A patch of strands and connecting loops forms the surface that this binder covers, with valines, prolines and a few charged side chains among its residues. It belongs to an Immunity protein 35 domain-containing protein from Actinomycetes, possibly just one domain of it.

Target: MLTAEDVLALDRRACEVGRRIGWDLQFVVAGNPEFVGLVAVAGPDQIIVLGPSRIADLAVHEIDLALDALQRGDRRIVLDEDGDPQLI

The helical, 90-residue minibinder starts as: SKKEKTIKLLEKRFDKKLEKLLKKEGATSKQAARLYKSSLESSFAEIHSVVAPKYGFSFEEQKKVFKTLVKIYLNKYADAVLEIERRQNQ

Structure prediction before any mutation:
């Protein structure tokens, strides 16, 4: 289960990864903290919208894998039918 | 400001789309999530392609406007999901 502190830590990591690869990654938490979203602005023409998700449905290791793949320059992140990011 | 005008306009469009979705019997959380995503994508495209050239927004300003909209749309999405679930539990 993700806590509010877990979300803040992922946001800090996402910001750090984004600075290294030139993307602007950020977690966004709704006014109801049960819901979160992640967006990436990869350039002037390119965004990736991840989520929206409930915190209870997030898999932290999957988010970490996606961030690691983005940091390595793997650009084949696809969204599944629920709109969640999947590495190919 | 021009940024606030842009945000209010795009927020109003999302409100209308979300309200239209919620009027349907059988609206689902998946439909709301897809609307959230498609609306953010179209909003960013409009900010970059139309609004920014018109008002002279830098890319950093475009990103700030977009991030504000993400929070607004996420909050409205969350409310919509809770409403959808309330209906299903009746």
């Amino acid at each position: 289960m993700l806590t509010a502190e877990d979300v803040l830590a992922l946001d800090r990591r996402a910001c750090e990864v984004g600075r290294r690869i030139g993307w602007d990654l950020q977690f966004v938490v709704a006014g109801n903290p049960e819901f979160v979203g992640l967006v990436a602005v990869a350039g002037p023409d390119q965004i990736i919208v991840l989520g929206p998700s409930r915190i209870a449905d997030l898999a932290v290791h999957e988010i970490d894998l996606a961030l690691d793949a983005l940091q390595r320059g793997d650009r084949r992140i696809v969204l599944d039918e629920d709109g969640d990011p999947q590495l190919i | 400001s021009k940024k606030e005008k842009t945000i209010k306009l795009l927020e109003k469009r999302f409100d209308k789309k979300l309200e239209k979705l919620l009027k349907k019997e059988g609206a689902t959380s998946k439909q709301a999530a897809r609307l959230y995503k498609s609306s953010l994508e179209s909003s960013f495209a409009e900010i970059h392609s139309v609004v920014a050239p018109k008002y002279g927004f830098s890319f950093e300003e475009q990103k700030k406007v977009f991030k504000t909209l993400v929070k607004i749309y996420l909050n409205k999405y969350a409310d919509a999901v809770l409403e959808i679930e309330r209906r299903q539990n009746q």

All structures and binding outcomes here come from computation, and none is measured. The starting design has no reliably predicted position on the target. Each trial changes the best design so far, called the parent.

Q: What happens with tyrosine in place of the binder's Leu74, in helix 3?

A: Predicted affinity decreases. Neither version docks convincingly, so contacts cannot explain why. Leu74 stays.

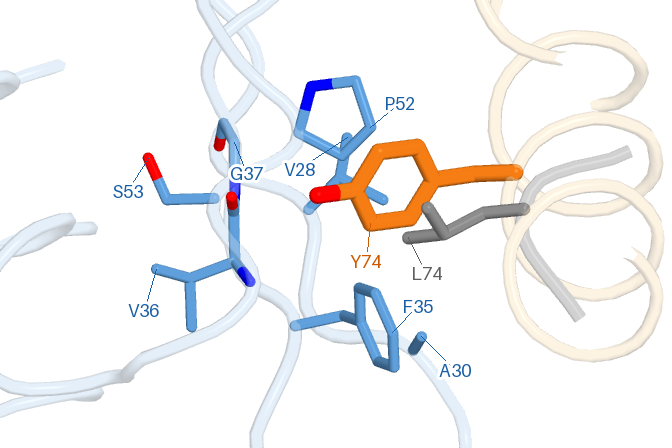
Tyrosine in place of Leu74 near target Val28, Phe35 and Pro52, with the old side chain gray, the new orange and target residues blue. In every panel, a dashed line is a polar contact in that particular model; the discussion ignores those that don't recur across predictions.

Q: How about arginine in place of Lys67, on the same helix?

A: The change is predicted to be harmless, but no real help. The binder's position remains uncertain, and the parent stands.

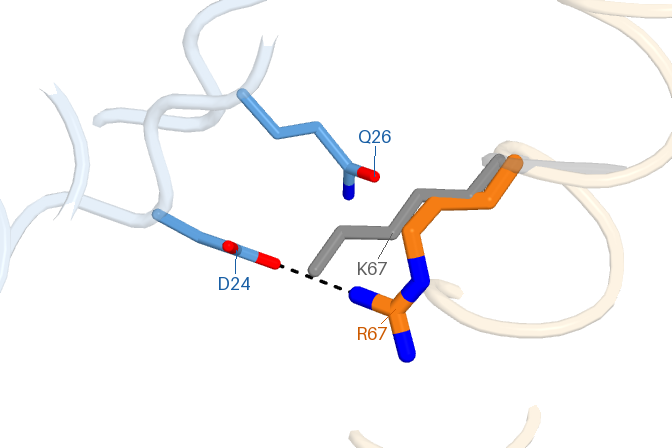
Arginine in place of Lys67, with target Asp24 and Gln26.

Q: What does lysine in place of Glu41 do in helix 2?

A: Predicted affinity increases, and the change is kept. The binder now settles into a credible position, with Lys41 against the target's Ile47. Lysine's long carbon chain suits a hydrophobic neighbor, and reversing the charge may also help on an acidic target.

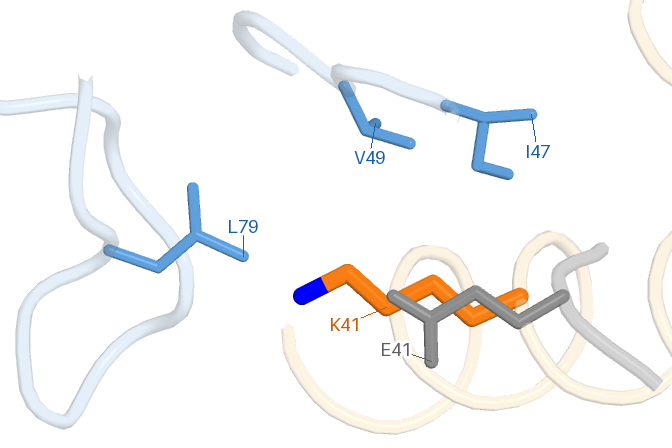
Lysine in place of Glu41, with target Ile47, Val49 and Leu79.

Q: And phenylalanine in place of Leu74?

A: This design is superior by the score and becomes the parent. Leucine touches the target's Val28, Val29, Ala30 and Val36. Phenylalanine keeps these and reaches Phe35 and Pro52, although binder Val70 loses touch with Val28. The broad ring probably fills this hydrophobic patch more completely.

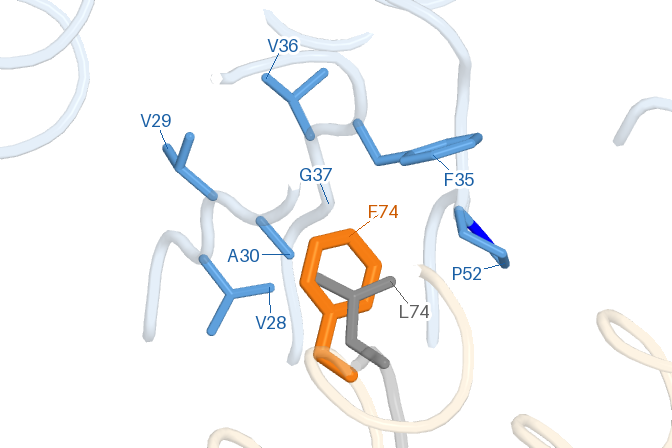
Phenylalanine in place of Leu74, with target Val28, Val36, Phe35 and Pro52.

Q: How does serine in place of Val70, in helix 3, fare?

A: It is predicted to be harmful. Valine rests against the target's Gln26 and Val39, whereas serine offers only a hydrogen bond to Gln26. Binder Leu40 also shifts from target Val49 to Val39. The new bond apparently cannot repay the lost packing, and Val70 stays.

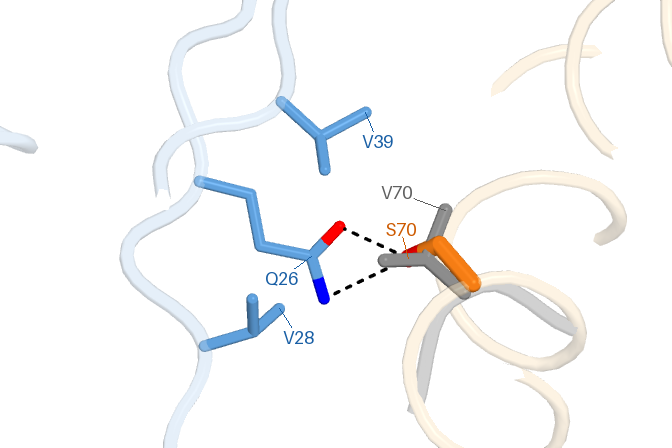
Serine in place of Val70, with target Gln26, Val28 and Val39.

Q: What does arginine in place of Lys67 do in the current parent?

A: Predicted affinity increases, and Arg67 is carried forward. Like lysine, it forms a salt bridge with the target's Asp24, touches Gln26 and shares a backbone hydrogen bond with it. Arginine's broad charged tip may explain its added packing against Asp24, which loses its salt bridge to binder Lys63. Binder Leu40 and Lys41 also gain contact with target Val39 and Ile47, respectively. The same change made little difference earlier, perhaps because the binder had yet to settle.

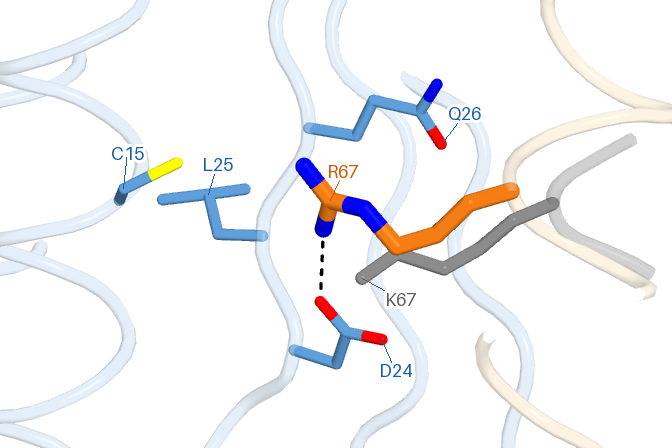
Arginine in place of Lys67, beside target Asp24, Leu25 and Gln26.

Q: What about leucine in place of Val70?

A: Predicted affinity decreases sharply. Valine's fit against target Gln26 and Val39 gives way to a binder with no dependable placement. Leucine is hydrophobic too, so its extra length or different branching is the likely trouble. The parent remains.

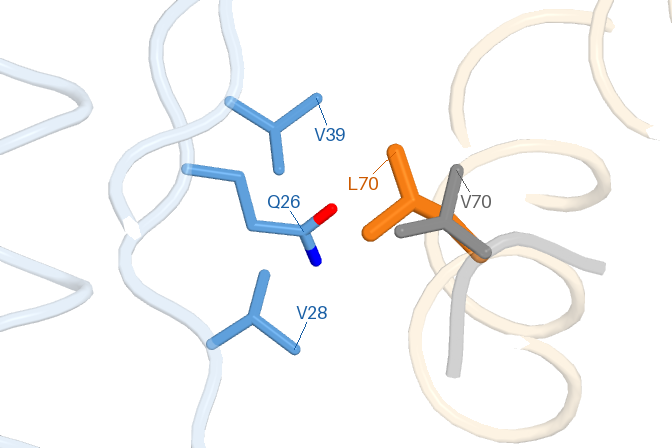
Leucine in place of Val70, with target Gln26, Val28 and Val39.

Q: What comes of isoleucine in place of Phe59, histidine in place of Arg67 and tyrosine in place of Phe74, all in helix 3?

A: The combination is far inferior by the score and is dropped. In the parent, Phe59 touches the target's Pro44, Arg67 pairs with Asp24, and Phe74 covers the hydrophobic patch. The variant no longer docks reliably. Histidine is shorter and mostly uncharged, and tyrosine brings a hydroxyl to a greasy site, but no single change can be blamed.

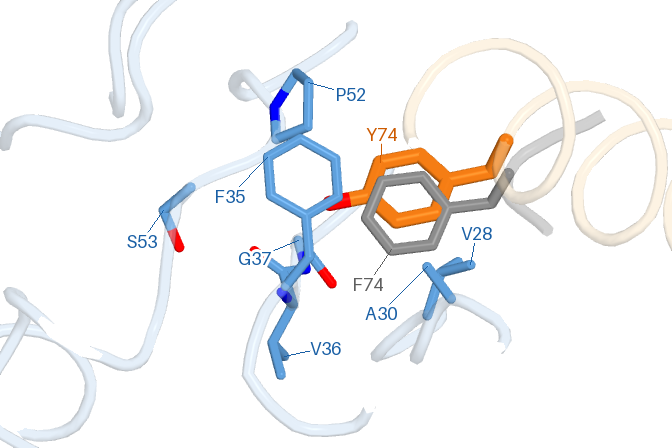
Tyrosine in place of Phe74, with target Val28, Phe35, Val36 and Pro52.

Q: What if leucine goes back in place of Phe74?

A: The reversal is predicted to be very harmful. Position 74 loses the target's Phe35 and Pro52, and binder Leu40 loses Val39. Binder Val70 regains target Val28, and Asn75 hydrogen-bonds to the backbone of target Gly31, but these seem poor substitutes for the ring's reach. Phe74 stays.

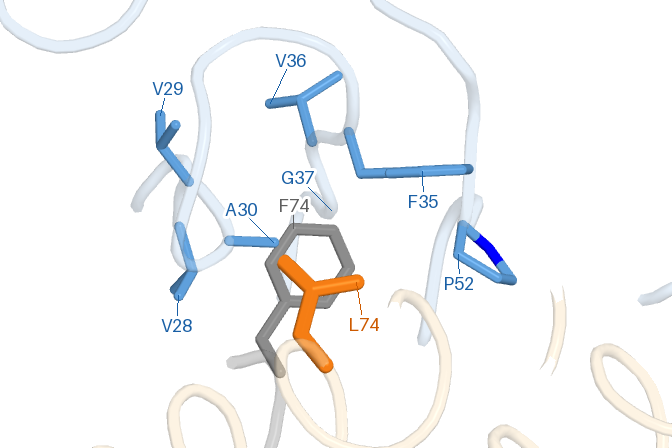
Leucine in place of Phe74, with target Val28, Val36, Phe35 and Pro52.

Q: How do tryptophan in place of Phe44, alanine in place of Lys64 and phenylalanine in place of Tyr77 fare together?

A: Predicted affinity increases, and all three enter the parent. In helix 2, Trp44 keeps the old contacts with target Val41 and Ile47, and trades packing on Pro44 for a hydrogen bond to its backbone, which phenylalanine's ring cannot donate. In helix 3, position 64 has no lasting target contact either way, and Phe77 lies against Phe35 and Pro52 as tyrosine did.

Binder Val81 and Leu82 now reach target Pro33, while binder Leu40, Lys63 and Ala78 lose target Val49, Val41 and Phe35, respectively. The credit belongs to the set as a whole.

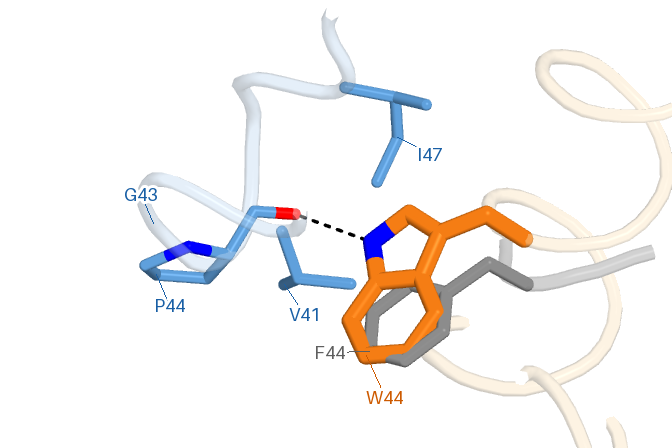
Tryptophan in place of Phe44, with target Val41, Pro44 and Ile47.

Q: What follows from arginine in place of Ala78, in helix 3?

A: The result is inferior by the score, so alanine stays. It only grazes the target's Ala30, Asn32 and Pro33, while arginine presses against Ala30 and Phe35. However, binder Val81 and Leu82 both lose Pro33, suggesting that the long side chain holds the helix away from that loop.

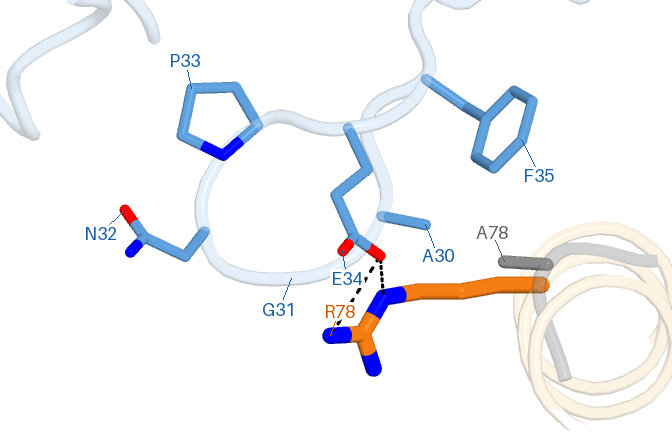
Arginine in place of Ala78, with target Ala30, Pro33 and Phe35.

Q: And methionine in place of Ala78?

A: Predicted affinity decreases steeply, and the parent stands. Methionine makes fuller contact than alanine, touching target Ala30, Pro33 and Phe35, and binder Trp44 gains packing on Pro44. Yet binder Val81 loses Pro33, and Lys37 loses its salt bridge to target Asp84. Charged or not, a bulky residue here seems to disturb contacts elsewhere.

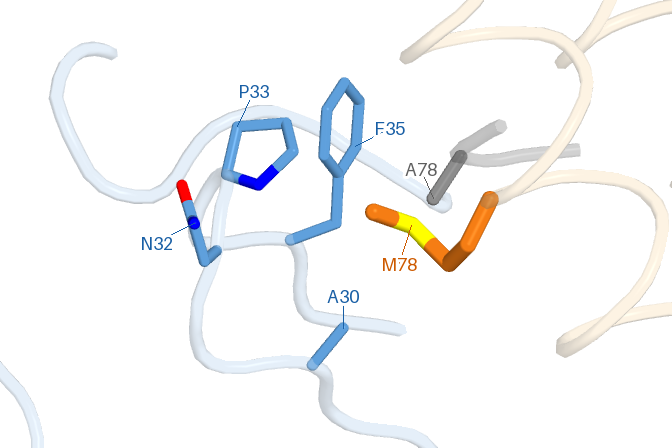
Methionine in place of Ala78, with target Ala30, Pro33 and Phe35.

Q: What about leucine in place of Ala33, arginine in place of Lys37 and histidine in place of Glu85?

A: Together they are predicted to be highly harmful, and none is kept. In the parent's helix 2, Ala33 touches the target's Pro52, while Lys37 lies against Val49 and Pro52, hydrogen-bonds to Gly51's backbone and pairs with Asp84. Glu85, in helix 3, pairs with target Arg54. The variant's placement is uncertain. Crowding near Pro52 or the lost negative charge could be responsible.

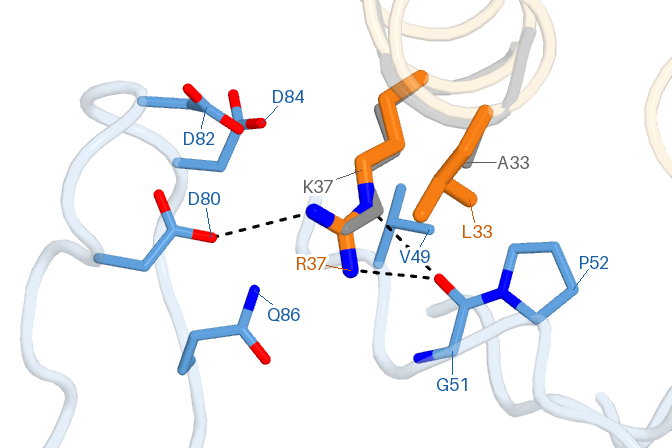
Arginine in place of Lys37 and leucine in place of Ala33, with target Val49, Gly51, Pro52 and Asp84.

Q: What happens with tyrosine in place of Arg67, alanine in place of Phe74 and isoleucine in place of Leu82?

A: This design is much inferior by the score and is set aside. Tyr67 touches target Asp24, Gln26 and Val41 and hydrogen-bonds to the backbones of Asp24 and Val41, but forms no salt bridge, a role binder Lys63 picks up. Ala74 merely brushes target Val28 and Ala30, and Ile82 gives up Pro33. Binder Ala33 and Lys37 also lose their hold on target Pro52 and Gly51, respectively. Losing the ring at 74 probably contributes, given the leucine result.

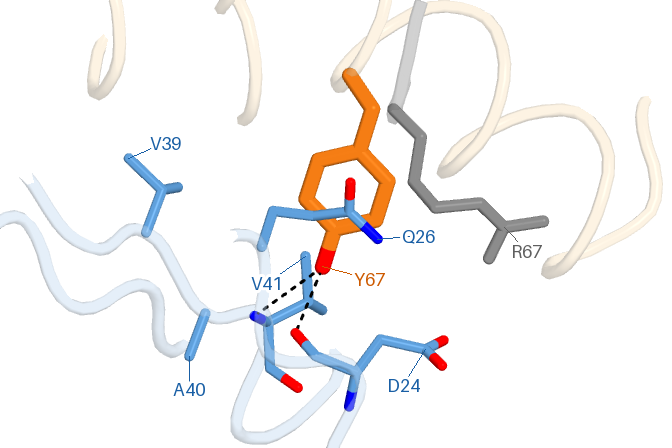
Tyrosine in place of Arg67, with target Asp24, Gln26 and Val41.

Q: How about asparagine in place of both Val70 and Lys71, with methionine in place of Ala78?

A: Predicted affinity decreases greatly, so the parent stays. No trustworthy docking remains. Asn70 puts a polar group where valine met target Gln26 and Val39, while Lys71 had only skimmed Gln26. Met78 was already very costly alone, so the asparagines' share is unknown.

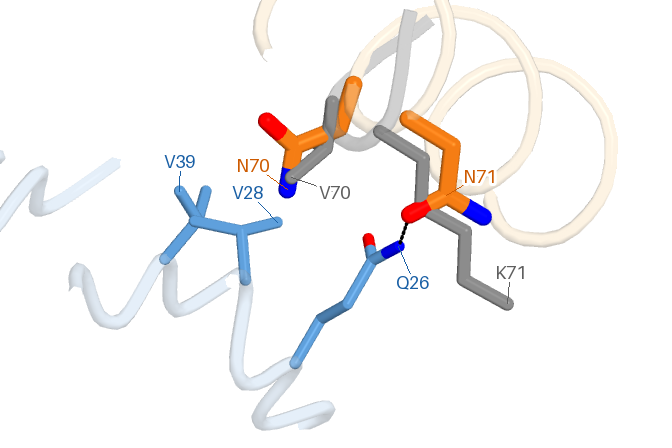
Asparagines in place of Val70 and Lys71, with target Gln26, Val28 and Val39.

Q: What does aspartate in place of Ser29 do in helix 2?

A: Predicted affinity is essentially unchanged. Serine hardly reaches the target's Arg54, whereas aspartate forms a salt bridge with it, and binder Lys30 gains one with target Glu81. Such pairs may do little more than replace interactions with water. Ser29 stays.

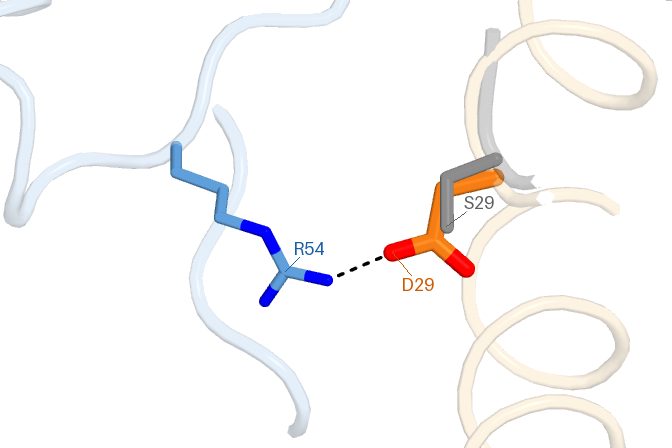
Aspartate in place of Ser29, with target Arg54.

The best design carries Lys41, Trp44, Ala64, Arg67, Phe74 and Phe77. It is far superior to the start by the score, with a confidently predicted interface.

Its sequence is: SKKEKTIKLLEKRFDKKLEKLLKKEGATSKQAARLYKSSLKSSWAEIHSVVAPKYGFSFEEQKAVFRTLVKIYFNKFADAVLEIERRQNQ

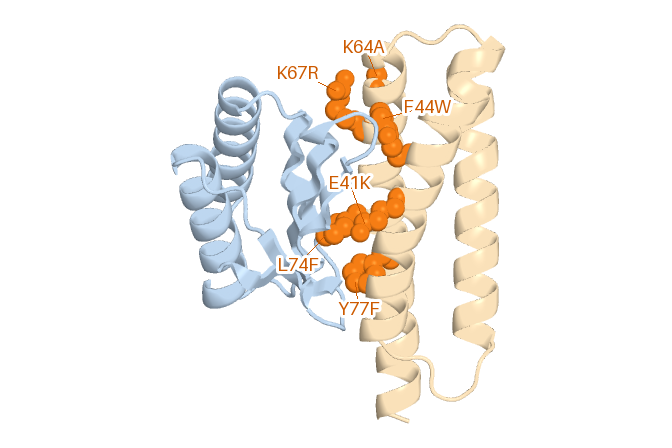
The final complex, with the target pale blue, the binder pale orange and side chains that differ from the start as orange spheres.

The predictions favor close hydrophobic packing from helices 2 and 3. Phenylalanine at binder position 74 has the clearest support, spanning the target's Val28 to Ala30, Phe35, Val36 and Pro52, with Phe77 alongside. Position 70 prefers compact valine against target Val39, and position 78 prefers small alanine, apparently letting Val81 and Leu82 reach target Pro33. Lysine is favored over glutamate at 41. Trp44 and Phe66 cover target Val41 and Ile47, though neither was tested alone.

Charge pairing completes the modelled interface. Arginine is favored at binder position 67, facing target Asp24. Binder Lys30 and Arg34 meet target Asp82, Lys37 meets Asp84, and Glu85 meets Arg54.

The predictions argue against leucine or tyrosine at 74, a polar or longer side chain at 70, and bulk at 78. They also give no reason to expect that an extra hydrogen bond or salt bridge will help by itself.